The target was the small subunit of 3-isopropylmalate dehydratase from Bacillales, an enzyme of leucine biosynthesis.

Target sequence: MIFSGNALVLGDNINTDLIIAGRHVASTDPIELSKYLFQDLDGDFINKIQYGDILIGGQNFGCGSSREHAPLAIKGAGISCVIAPSFSRIFFRNCINVGLPIIQCSKVNQVTKNFEKVRVNIKKGMAQNLTNGMEFKAQPIPDFIIGIMEAGGILEKIKKEMLQNN

The starting binder was a minibinder of 68 residues in three helices: MKEVDKILENYALRKAAEAVEKGDEEEFVKAMAELFSLLIGGFTPEEYYEEFKEEFRKYFKELQEELQ

Predicted structure:
């Protein structure tokens, strides 16, 4: 699982209501949700995204409510991966559940500018800023969680397990 | 990487799948709570059960429909 894209850089304490406001969560369709991604932060945010771009946050990314709508909105916008030094536990779980790749990696948002080129290798636990040449060692992700990400989420992983049983 | 954790995770995943195949919603919810406690931590299996049981029940219904 290797991703490359432009950096979309955010700060600390990006809560789920900032990711997608509660007034927009009537649907669970990622494409519909993505129209409102970060609308309250920057009404033009969705228009700055190119397919495969990488979201880079600060501490405590995804704090707040437990809604799966936040990672669905991010995924629906075409963001390939989220990098942050820490995630709220509930947000981390919800990303794994919906198959949105994430990686815990310190200080990337402090030394990366918006729209710089970034590459992530989930299996090796590495992030690279290709524009400034910096490399970052991330926290390892257990193989089981990587398997859920590769399946496209927990429901897809369970479906595969059911097929193996017959 | 801990071998014991891998064994427990695979067992919980298999139990969840088997519960869907048997139509046992409560067993599925318990298996999912155990799986998430192992994968993410922070909560005990009982805490994951109480906090997310309705979400896990929704997953069960979706997976049951896939069997049809």
């Amino acid at each position: 699982m290797i991703f490359s894209g432009n950096a979309l850089v955010l700060g600390d304490n990006i809560n789920t209501d900032l990711i997608i406001a509660g007034r927009h969560v009537a649907s669970t369709d990622p494409i519909e949700l993505s129209k409102y991604l970060f609308q309250d932060l920057d009404g033009d945010f969705i228009n700055k995204i190119q397919y495969g771009d990488i979201l880079i946050g600060g501490q405590n990314f995804g704090c707040g409510s437990s809604r799966e709508h936040a990672p669905l909105a991010i995924k629906g916008a075409g963001i390939s991966c989220v990098i942050a030094p820490s995630f709220s536990r509930i947000f981390f779980r919800n990303c794994i559940n919906v198959g949105l790749p994430i990686i815990q990696c310190s200080k990337v948002n402090q030394v990366t500018k918006n729209f710089e080129k970034v590459r992530v290798n989930i299996k090796k636990g590495m992030a690279q800023n290709l524009t400034n040449g910096m490399e970052f060692k991330a926290q390892p992700i257990p193989d089981f969680i990587i398997g859920i990400m590769e399946a496209g989420g927990i429901l897809e992983k369970i479906k595969k397990e059911m097929l193996q049983n017959n | 990487m801990k071998e014991v954790d891998k064994i427990l995770e695979n067992y919980a995943l298999r139990k969840a799948a088997e519960a869907v195949e048997k139509g046992d919603e409560e067993e599925f919810v318990k298996a999912m709570a155990e799986l998430f406690s192992l994968l993410i931590g922070g909560f005990t299996p009982e805490e994951y059960y109480e906090e997310f049981k309705e979400e896990f029940r929704k997953y069960f219904k979706e997976l049951q429909e896939e069997l049809q």

The site was mostly helical. It included a hydrophobic stretch of the target, made of F144, I145, L155, I158 and M162 and edged by K157, K159 and E161, and a more polar region around E68, R89, R93 and N97. All structures and binding outcomes here were computed, and none came from measurement. Each mutant was made from the best design so far, the incumbent, and compared with it. Substitutions and positions always refer to the binder.

The first mutant changed L to R at position 63, and the model indicated a much weaker interface. The leucine, on helix 3, had rested against the target's L155, I158 and K159. With arginine, the binder could not be placed reliably. A positive charge was probably hard to accommodate among hydrophobic side chains and beside a lysine. The starting design remained the incumbent.

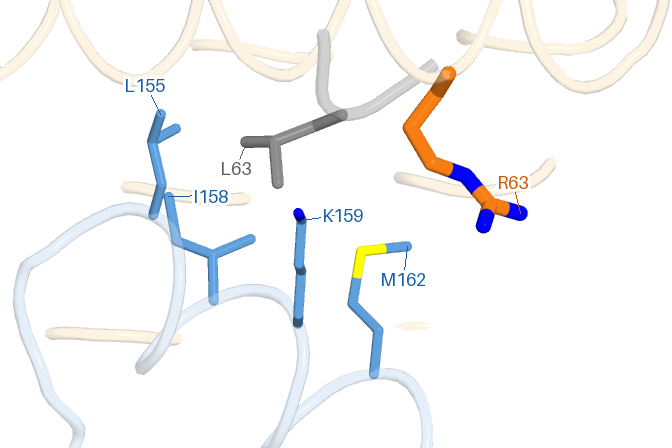
L to R at position 63 near the target's L155, I158, K159 and M162, with the old side chain gray, the new one orange and target residues blue. These views use one predicted model apiece and draw its polar contacts as dashes; a bond that most other predictions lack is treated as absent in the text.

When F to M at position 52 was introduced, predicted binding was essentially unchanged. The phenylalanine, also on helix 3, had lain against the target's I90 and R93. Methionine kept only the R93 contact, and the binder's E55 lost its salt bridge to that arginine. A flexible nonpolar chain seemed an adequate stand-in for the ring, but it was not adopted.

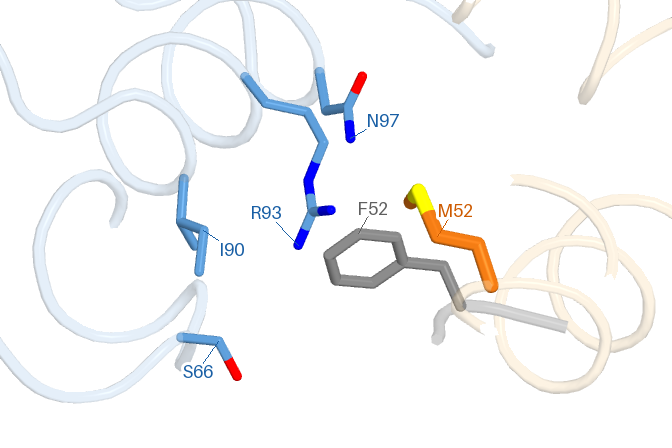
F to M at position 52, with the target's S66, I90, R93 and N97.

The computed effect of L to R at position 39 was severely detrimental. This helix 2 leucine had nestled against the target's F144 and I145, and the mutant gave no trustworthy docked structure. The likely cause was the cost of pushing a charge into a greasy patch. Leucine stayed.

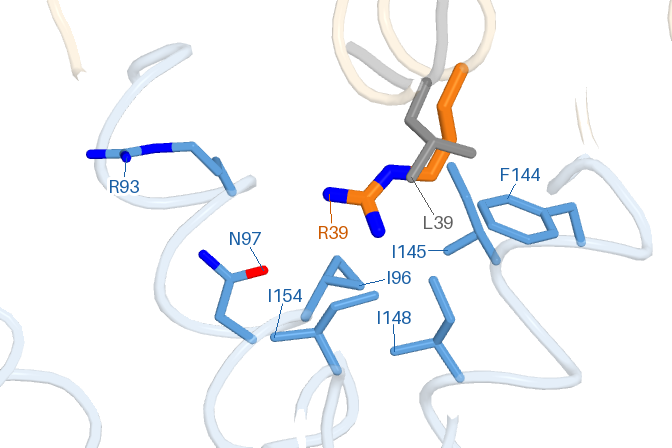
L to R at position 39, with the target's R93, I96, N97, F144, I145, I148 and I154.

The binder was next altered by Y to E at position 48, and its predicted grip tightened greatly. The tyrosine, on helix 3, had made no consistent contact, whereas glutamate formed salt bridges with the target's R89 and R93. The binder's M32 and F36 also reached the target's I154, although F36 and Y59 lost contacts with the target's N97. Pairing an acid with neighboring arginines plausibly explained the gain, and this mutant became the incumbent.

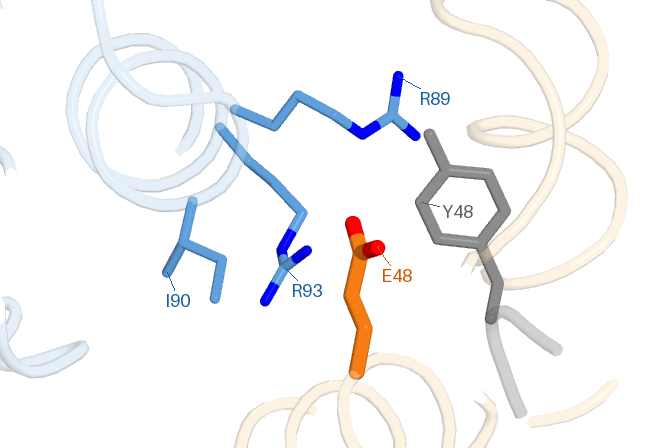
Y to E at position 48, with the old binder laid onto the new pose and the target's R89, I90 and R93.

With A to V at position 17 and E to Q at position 55 together, the binder was expected to bind more tightly. On helix 1, alanine had touched the target's E161 and M162, and valine kept only M162. On helix 3, glutamine traded a salt bridge with the target's R93 for hydrogen bonds to E68, R93, N94 and N97. An amide can both donate and accept hydrogen bonds, and it would avoid repelling the target's E68. Neither substitution was tested alone, so the credit could not be divided. Both entered the incumbent.

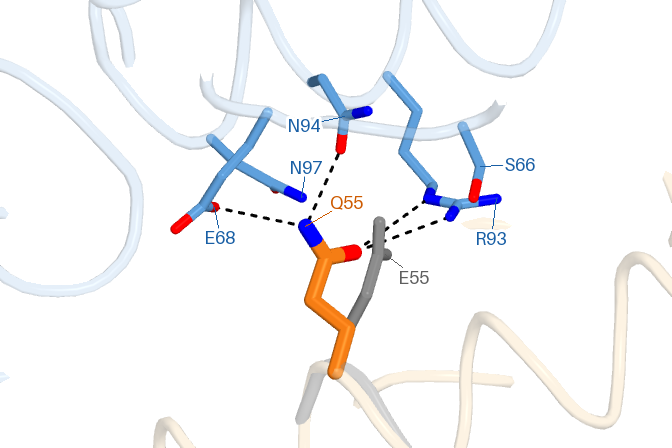
E to Q at position 55, with the target's S66, E68, R93, N94 and N97.

According to the prediction, F to D at position 52 made the binder far worse at holding the target. Aspartate still touched the target's R93 and even formed salt bridges with it and R89. However, the binder lost hydrogen bonds from the G42 backbone to R89 and from Q55 to R93. Since methionine had been tolerated, this position probably needed nonpolar bulk more than another acid close to the binder's E48. The mutant was dropped.

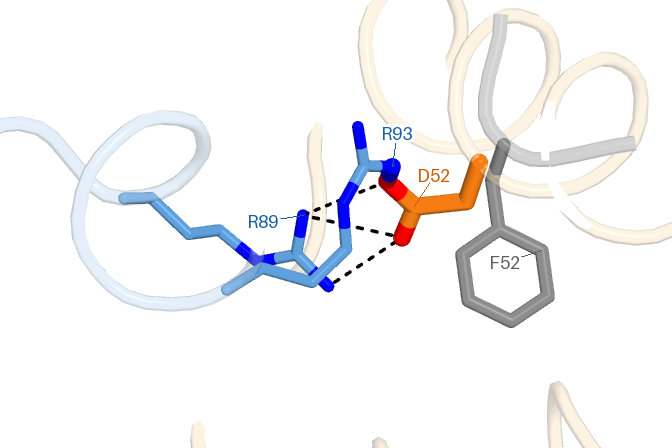
F to D at position 52, with the target's R89 and R93.

The model indicated that V to Y at position 20 greatly weakened the interface. Both side chains met the target's M162 from helix 1, so the local contacts did not explain the result. Distant ones, with the target's S66, R89 and F92, disappeared, perhaps because the larger ring shifted the binder's seating. Valine was retained.

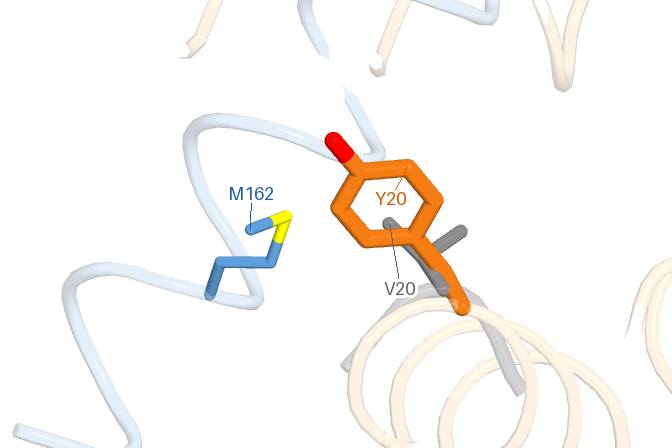
V to Y at position 20, with the target's M162.

When E to V at position 9 and F to M at position 52 were introduced together, computed binding stayed about the same. Valine leaned on the target's F144 as glutamate had, and methionine again preserved the contact with R93. The binder's K6 lost a salt bridge with the target's D143, while its M1 reached P142. These exchanges brought no net advantage, and the incumbent stood.

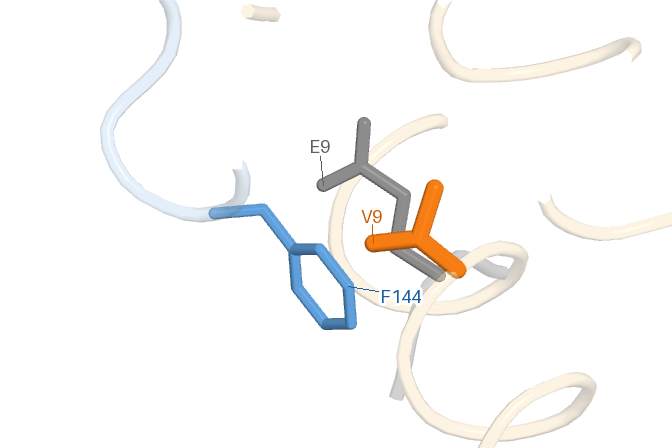
E to V at position 9, with the target's F144.

The predicted effect of L to V at position 13 was neutral. From helix 1, leucine had touched the target's F144, K157 and E161, and the shorter valine no longer reached K157. Small gains nearby, such as the binder's V17 meeting E161, may have compensated. The substitution was not kept.

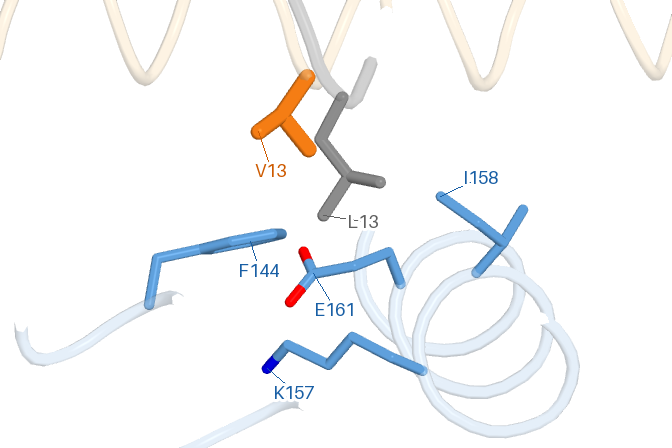
L to V at position 13, with the target's F144, K157, I158 and E161.

Another mutant combined F to L at position 36 with E to D at position 66, and the modelled grip loosened. On helix 2, phenylalanine had spanned the target's R93, I96 and I154, whereas leucine reached only R93. On helix 3, aspartate preserved the salt bridge to the target's K159 but lay less snugly against it. The binder's Q55 also lost hydrogen bonds. Reduced hydrophobic coverage was a plausible cause, though the pair could not be separated. Both were discarded.

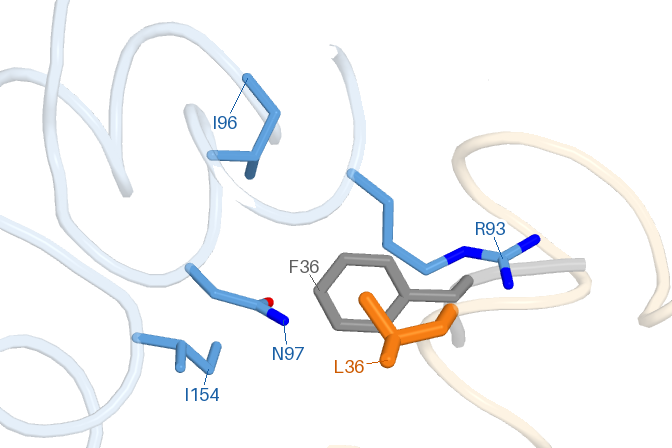
F to L at position 36, with the target's R93, I96, N97 and I154.

With N to R at position 10, the binder was expected to bind just as tightly. Both asparagine and arginine only grazed the target's F144. This helix 1 position apparently lay far enough toward the rim to tolerate a charge, and the incumbent was unchanged.

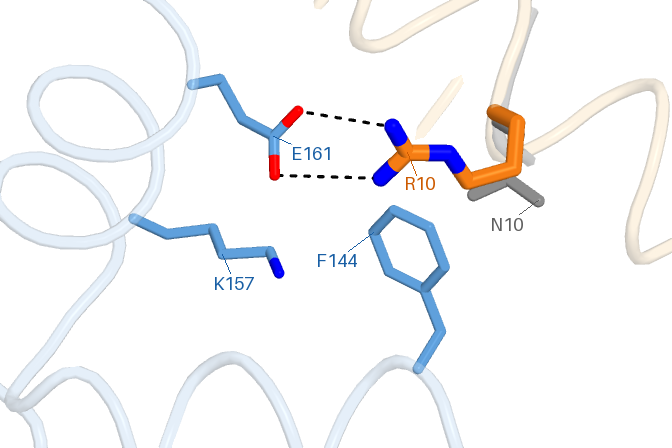
N to R at position 10, with the target's F144, K157 and E161.

According to the prediction, E to L at position 9 left the binder no better or worse at holding the target. Leucine took over the contact with the target's F144. As in the mutant with valine here, the binder's M1 met the target's P142 and its K6 let go of D143. Extra hydrophobicity seemed to buy nothing, so glutamate stayed.

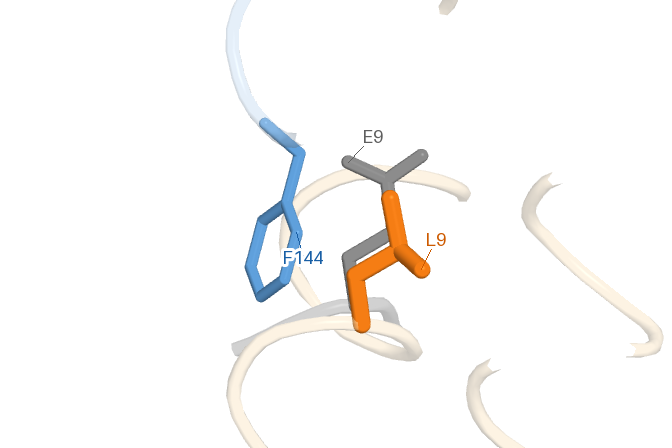
E to L at position 9, with the target's F144.

The model indicated that M to I at position 32 weakened the interface. Methionine had extended from helix 2 to the target's I154 and I158, while isoleucine only brushed I158. The two are similarly hydrophobic, so the shorter reach of the branched chain was the likely problem. Methionine was retained.

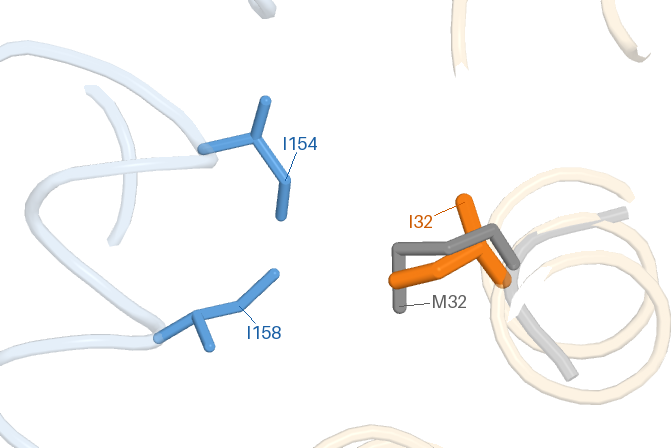
M to I at position 32, with the target's I154 and I158.

When F to A at position 43 and E to A at position 66 were introduced, predicted binding was little changed. Position 43, in a loop, had only marginal contact with the target's R89 before and after. Alanine at position 66 gave up the salt bridge to the target's K159, suggesting that this bridge was dispensable, although new contacts from the binder's I40 and P45 to R89 may have offset its loss. Neither was carried forward.

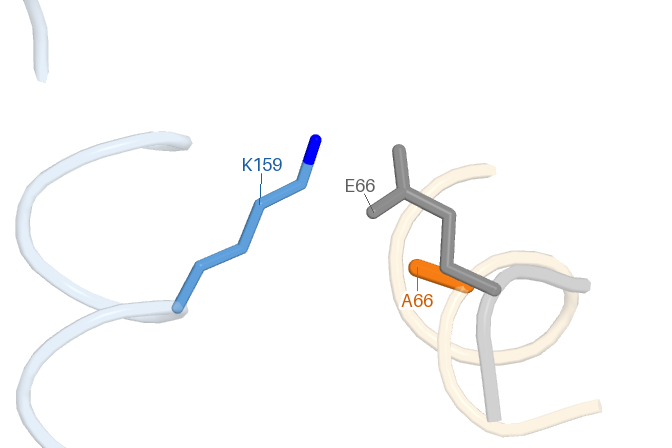
E to A at position 66, with the target's K159.

The computed effect of E to F at position 48 was strongly detrimental. In the incumbent, glutamate had paired with the target's R89 and lain against I90. Phenylalanine, like the original tyrosine, found no lasting partner. This reinforced the inference that the position needed its negative charge, and glutamate stayed.

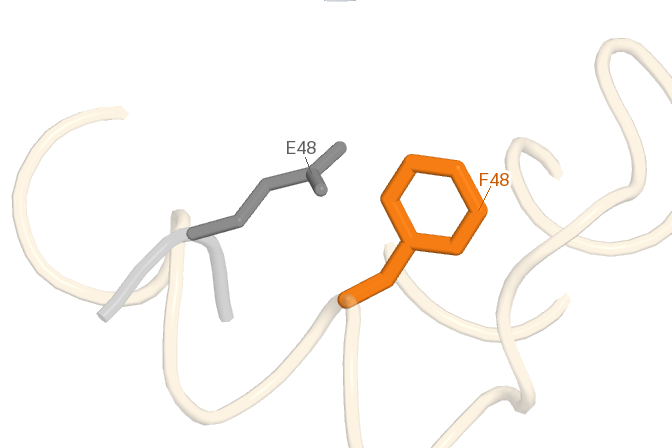
E to F at position 48, with the old binder laid onto the new pose and no target residue close enough to be drawn.

The binder was then altered by L to F at position 13, which tightened its predicted grip. The ring kept leucine's contacts with the target's F144, K157 and E161 and added I158, although the binder's F36 and F56 drew away from the target's I154. Valine had been adequate here, but a broad aromatic side chain seemed to fill the space more completely. This mutant became the incumbent.

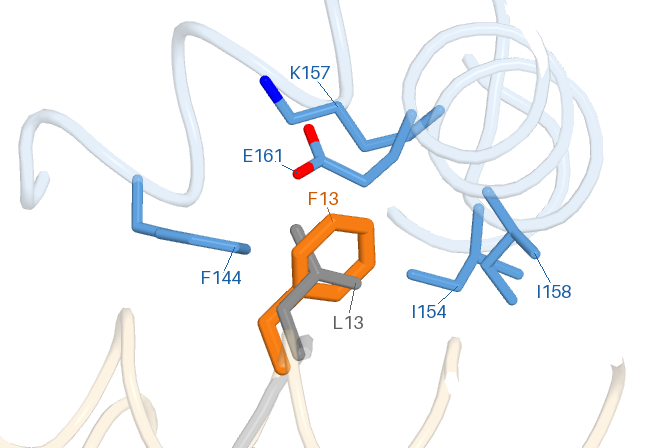
L to F at position 13, with the target's F144, I154, K157, I158 and E161.

With E to R at position 21, the binder was expected to bind about as tightly as before. Glutamate, on helix 1, had skimmed the target's M162 and N165. Arginine lay along M162 and N166 and hydrogen-bonded to the M162 backbone. Such contacts near the target's chain end may have been too exposed to matter, and the substitution was not adopted.

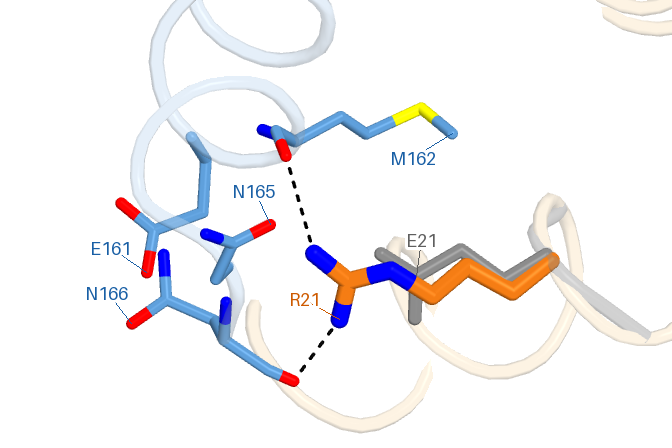
E to R at position 21, with the target's E161, M162, N165 and N166.

According to the prediction, E to I at position 62 made no real difference to the binder's hold. Isoleucine turned a glancing contact between helix 3 and the target's L155 into a closer one, and the binder's F56 regained the target's I154. The added contacts brought no evident benefit, and the incumbent stood.

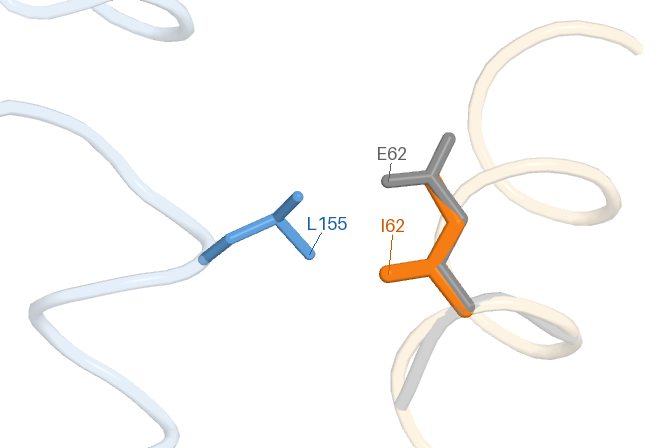
E to I at position 62, with the target's L155.

The best design therefore carried L to F at position 13, A to V at position 17, Y to E at position 48 and E to Q at position 55. It had a confidently modelled interface and was predicted to bind far better than the starting design.

Final sequence: MKEVDKILENYAFRKAVEAVEKGDEEEFVKAMAELFSLLIGGFTPEEEYEEFKEQFRKYFKELQEELQ

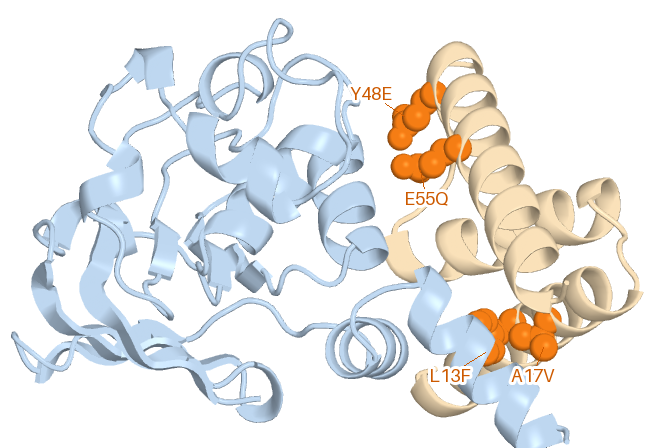
The final complex, with the target pale blue, the binder pale orange and side chains that differ from the start as orange spheres.

For the target's hydrophobic stretch, the predictions favored well-fitted nonpolar side chains on the binder: an aromatic ring at position 13, leucines at 39 and 63, a long methionine at 32 and a compact valine at 20. Around the target's R89 and R93, they favored an acid at position 48 and nonpolar bulk, F or M, at 52. Glutamine at 55, valine at 17 and phenylalanine at 36 also belonged to the preferred design, though the evidence for each came only from paired substitutions.

The predictions argued against arginine at positions 39 and 63, aspartate at 52, an aromatic ring at 20 or 48, and the shorter isoleucine at 32. Positions 9, 10, 21 and 62 accepted the substitutions tried without gain. Added contacts, even salt bridges, did not guarantee better predicted binding, which seemed to depend on each side chain matching its part of the target in both shape and charge.